The starting design is a nanobody with no settled position on its target, the archaeal ribonuclease VapC: the modelling cannot say with confidence where it sits.

Target: MSSSVRFLDSNVLVYAVVKPKKNVDERLAKIKERAREILRRIDRGEERVVTTVVHVSEIANVIESLANLTKAIEVVESVLNSESVTVLDVTKEDYIEATLVARERGVSVNDALAYVVMMRLGIREIYTFDERHFTSLGVKIV

Starting nanobody: QVQLQESGGGLVQAGGSLRLSCAASGNNSSTKYMGWYRQAPGKEREFVAAIFSNGITTYADSVKGRFTISRDNAKNTVYLQMNSLKPEDTAVYYCASGNARYWGQGTQVTVSS

Every structure and binding change here is computed, not measured. Numbering runs sequentially along each chain rather than by an antibody scheme, and residues are the binder's unless marked as the target's. Each candidate is made from, and compared with, the parent sequence, the best design so far.

Y33, in CDR1, has no reliable contacts to go on. Is the effect of Y33K on affinity positive, negative, or null?

Prediction: Negative. With a flexible, charged lysine replacing the ring, the nanobody still has no clear placement, so contacts cannot explain the drop.

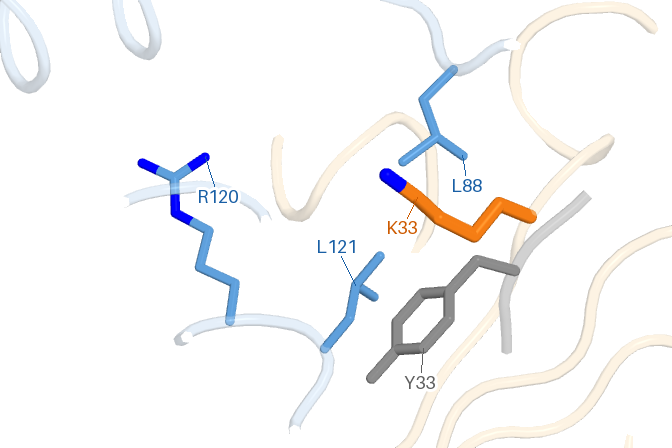
Y33K near target L88, R120 and L121, with the old side chain gray, the new one orange and target residues blue. Dashes in these pictures mark polar contacts in a single prediction; the text counts only contacts that most of the models share.

In CDR2, the partners of I56 and Y59 are equally unknown. What's the binding verdict on I56L/Y59V?

Prediction: Favorable, with stronger binding, and this becomes the parent sequence. A defined pose appears, with L56 against target V5 and R48, while V59 makes no lasting contact. Leucine plausibly suits the valine and the arginine's hydrocarbon stem, but either swap could be responsible.

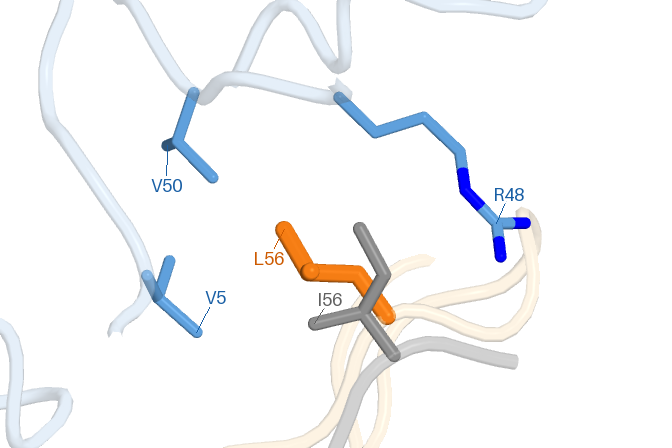
I56L beside target V5, R48 and V50.

S30 has no steady partner, T57 grazes target V5, and T58 rests against it. Is S30G/T57P/T58Y worth pursuing for binding?

Prediction: No, it binds far worse. The pose becomes uncertain. Glycine loosens a backbone and proline restricts it, so the loops may change shape, though this candidate isolates no swap.

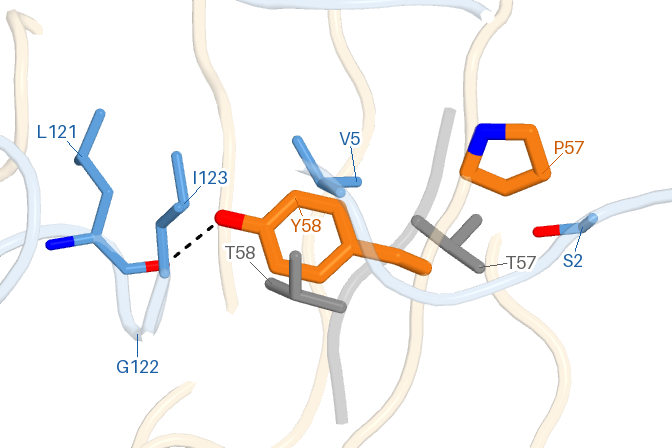
T57P and T58Y near target S2, V5, G122 and I123.

Y33 leans on target L121, and F52 covers target V50, T86, L88 and L121. Which bin takes Y33W/F52Q: stronger binder, weaker binder, or no change?

Prediction: Weaker binder. No dependable placement remains. Polar glutamine probably covers this largely hydrophobic patch poorly, and tryptophan may be too bulky.

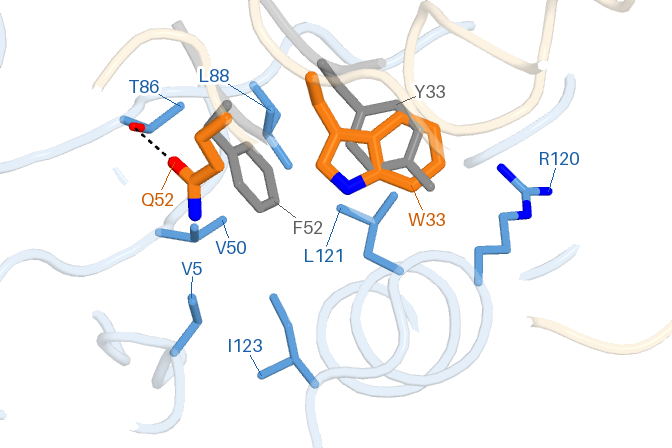
Y33W/F52Q around target V50, T86, L88 and L121.

K32 skims target V87, Y33 meets target L121, and T57 just reaches target V5. What does K32N/Y33F/T57H do to binding?

Prediction: Positive, and all three swaps join the parent sequence. N32 brushes target T86, F33 keeps target L121, and H57 settles against target S2. Histidine's fuller contact may help, as may shedding a charge or a hydroxyl; the credit cannot be divided.

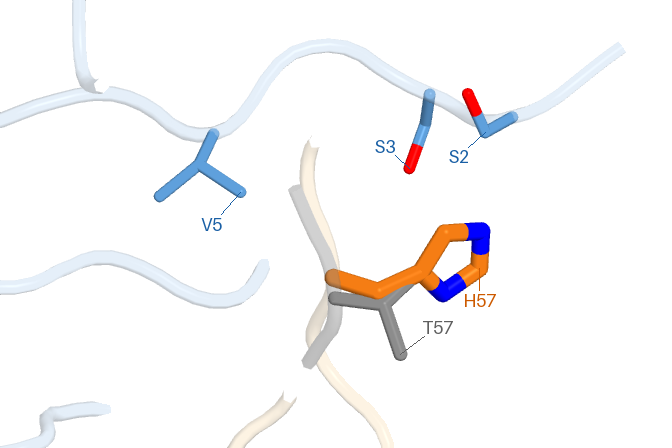
T57H beside target S2, S3 and V5.

H57 now touches target S2. In CDR3, N99 lies against target L88, while R101 contacts target T91 and forms a salt bridge with target D94, close to the like-charged target R120. Is the effect of H57T/N99Y/R101T positive, negative, or null?

Prediction: Strongly negative. The nanobody loses its defined position. Removing the salt bridge is a likely contributor, although the other swaps could matter too.

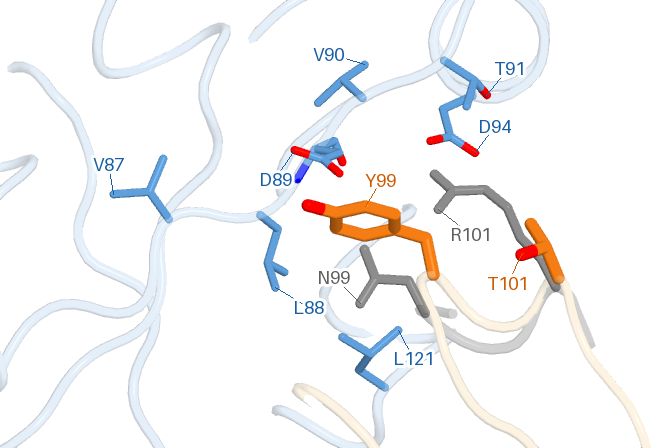
N99Y and R101T laid onto the parent's pose, near target L88, T91 and D94.

T58 sits against target V5 and G122 and hydrogen-bonds to the latter's backbone. What's the verdict on T58Y alone?

Prediction: Favorable, with far stronger binding, and the swap is carried forward. Y58 spans target V5, G122 and I123 and hydrogen-bonds to the backbone of target L121, while N54 gains a bond to the backbone of target E83. Tyrosine seems to supply broader packing while retaining a polar tip. The earlier loss with S30G/T57P/T58Y therefore points to its companions.

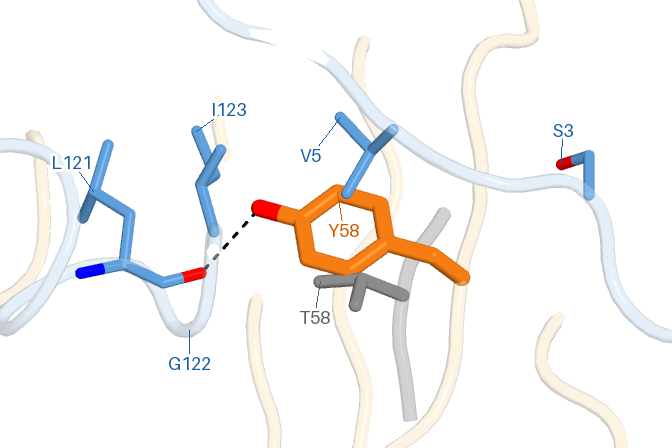
T58Y among target V5, L121, G122 and I123.

F33 rests on target L121, and R101 now pairs with both target D89 and D94. Is F33I/R101F worth pursuing?

Prediction: No, binding is much weaker. The complex has no reliable arrangement. Phenylalanine cannot balance two carboxylates, which probably hurts, and isoleucine may fit less well than the ring.

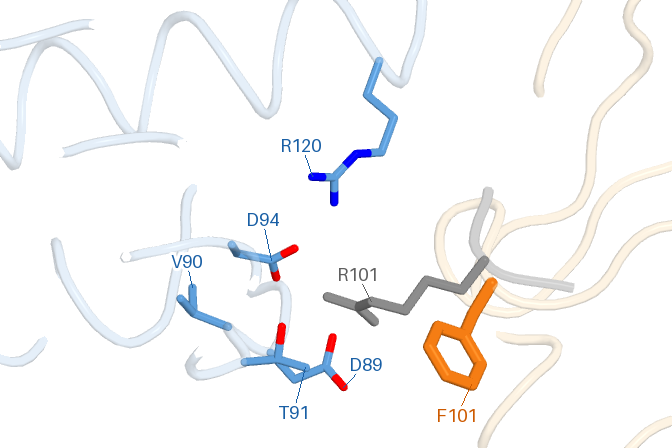
R101F laid onto the parent's pose, near target D89, D94 and R120.

G55 has no regular contact, N99 hydrogen-bonds to target D89, and R101 holds its two salt bridges. Does G55P/N99L/R101H give a stronger binder, a weaker binder, or no change?

Prediction: A far weaker binder. P55 grazes target R48, L99 lies on target L88 and L121, and H101 hydrogen-bonds to target D94 and R120. N54 loses its bond to target E83. The new contacts apparently cannot replace the polar network, histidine being shorter than arginine and mostly neutral.

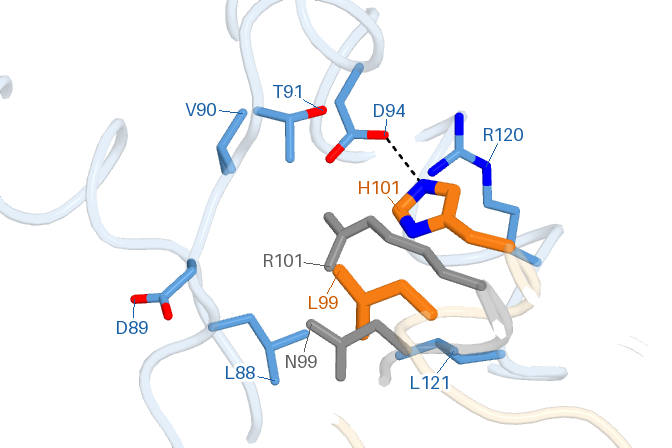
N99L and R101H near target L88, D89, D94, R120 and L121.

F52 lies across target V50, T86 and L88. What's the effect of F52L on binding, in brief?

Prediction: Strongly negative. L52 retains only target T86, although N99 picks up target L88 and L121. Hydrophobicity alone seems insufficient: it likely takes a broad ring to span these strand residues.

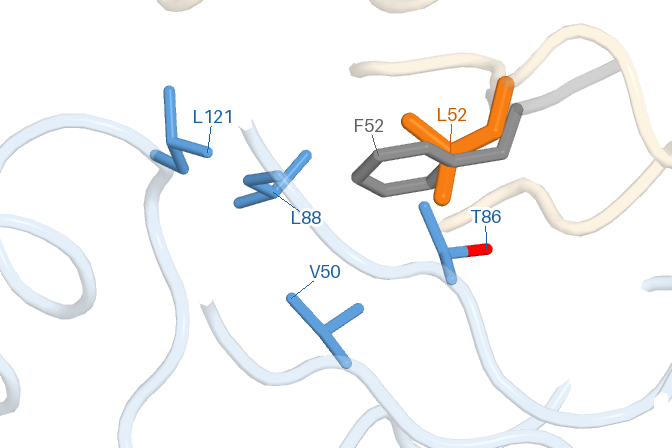
F52L facing target V50, T86, L88 and L121.

Y58 contacts target V5, G122 and I123 and bonds to the target L121 backbone, while A100 sits against target R120. Is Y58F/A100P positive, negative, or null for affinity?

Prediction: Negative, by a large margin. The nanobody docks differently, with F58 on target V50, L88 and L121, and P100 on target M119 and R120. The lost hydroxyl may have anchored the parent's pose, or proline may reshape CDR3.

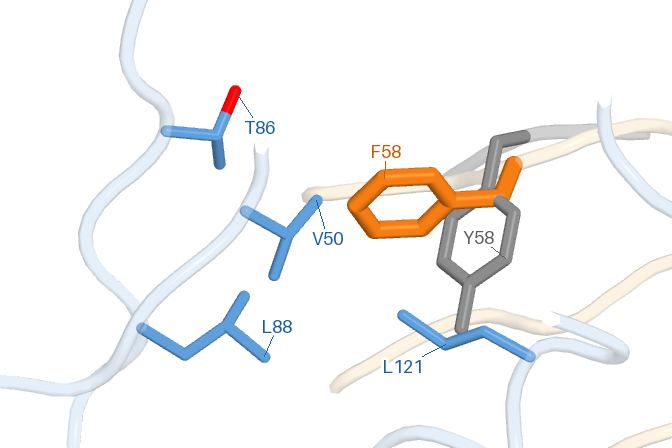
Y58F near target V50, L88 and L121, with the parent laid onto the candidate's pose.

Take A100 by itself, still against target R120. What's the binding verdict on A100E?

Prediction: Unfavorable, with far weaker binding. No clear pose emerges. Glutamate might seem a natural partner for arginine, but there may be room only for a small residue, and target D89 and D94 could repel it.

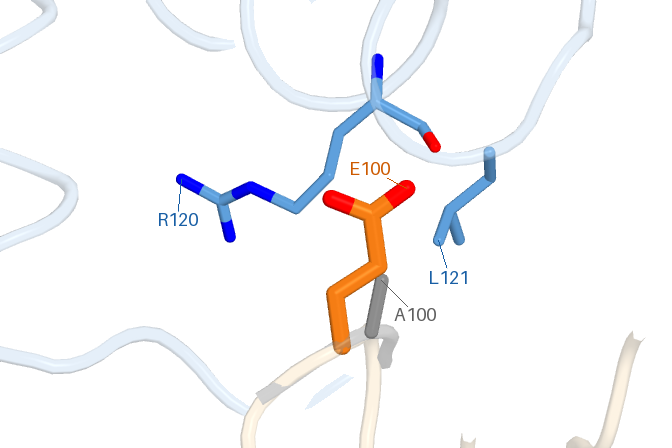
A100E laid onto the parent's pose, beside target R120 and L121.

A100 touches target R120, and its neighbor R101 bridges target D89 and D94. Is A100F/R101H worth pursuing?

Prediction: No, it binds far worse. Its placement is unresolved. Crowding at 100 and lost charge at 101 are both plausible causes, consistent with the other swaps there.

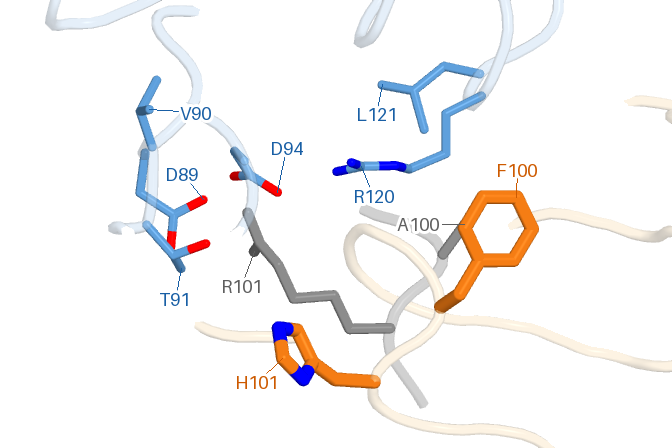
A100F/R101H laid onto the parent's pose, near target D89, D94 and R120.

G55 lacks a steady partner, L56 rests on target V5 and R48, and Y58 engages target V5 and L121 through I123. Where does G55P/L56G/Y58L belong: stronger, weaker, or unchanged?

Prediction: Weaker binder. P55 and G56 make only glancing contacts, and L58 keeps the tyrosine's packing without its hydrogen bond. F52 trades target T86 for target V5 and L121, N32 takes up target T86, and N54 loses its bond to target E83. Lost hydrogen bonds and thinner packing at 56 probably share the blame.

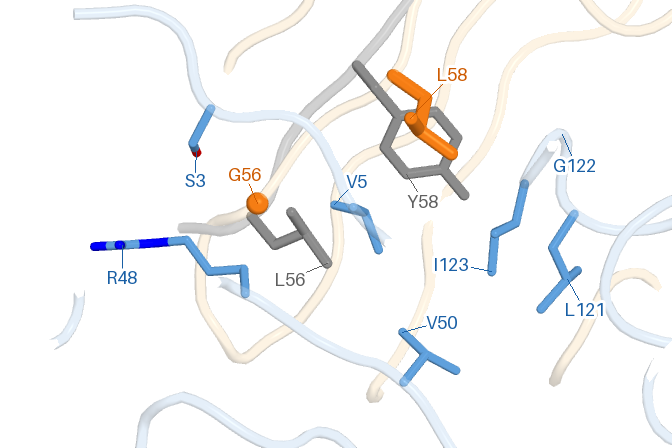
L56G and Y58L near target V5, R48, G122 and I123.

N54 hydrogen-bonds to target T86, to the target E83 backbone and, through its own backbone, to target R48. Y58 still occupies its site by target V5 and I123. In brief, what does N54T/Y58D do to binding?

Prediction: Strongly negative. T54 keeps the bond to target R48 but merely rests against target T86, and D58 forms a salt bridge with target R124. F52 adds target V5 and L121, and S29 bonds to target D89, while N99 and R101 lose their bonds to that aspartate. The new charge pair seems poor compensation for the ring and the polar links.

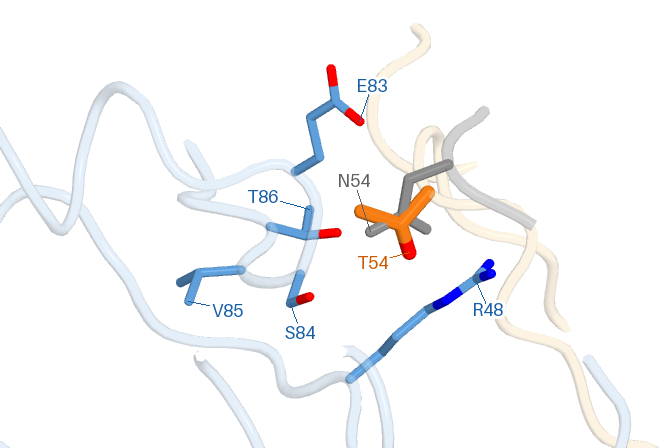
N54T near target R48, E83 and T86.

The best design overall is the candidate made by T58Y alone. It carries K32N/Y33F/I56L/T57H/T58Y/Y59V relative to the start, has a confidently modelled interface, and is predicted to bind far better.

Final nanobody: QVQLQESGGGLVQAGGSLRLSCAASGNNSSTNFMGWYRQAPGKEREFVAAIFSNGLHYVADSVKGRFTISRDNAKNTVYLQMNSLKPEDTAVYYCASGNARYWGQGTQVTVSS

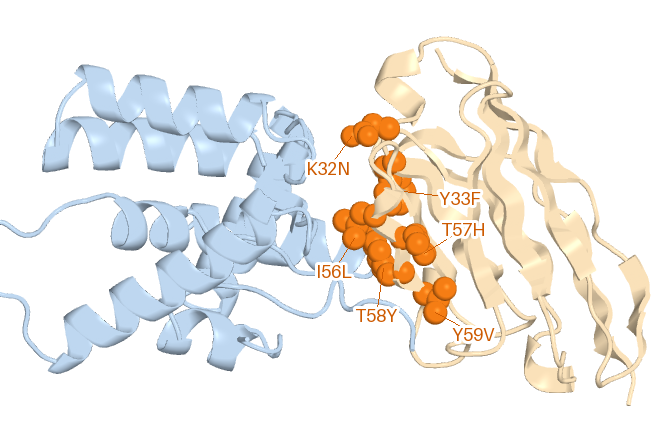
The final complex, with the target pale blue, the binder pale orange and side chains that differ from the start as orange spheres.

So what does this target want? In CDR2, the predictions favor phenylalanine at 52 across target V50, T86 and L88, and tyrosine at 58 to cover target V5, G122 and I123 while bonding to the target L121 backbone. Single swaps support both. Less directly, they favor leucine at 56, a hydrogen-bonding asparagine at 54, and a ring at 33 against target L121. The H57 backbone bonds to target S3, while framework Y37 and F47 engage target R120 through G122.

In CDR3, they favor N99 bonding to target D89, a small alanine at 100 against target R120, and arginine at 101 to pair with target D89 and D94, although 99 and 101 are never changed alone. They argue against shrinking the ring at 52 or putting an acid at 100. Combined swaps also caution against losing the tyrosine at 58, removing the charge at 101, or introducing proline into these loops.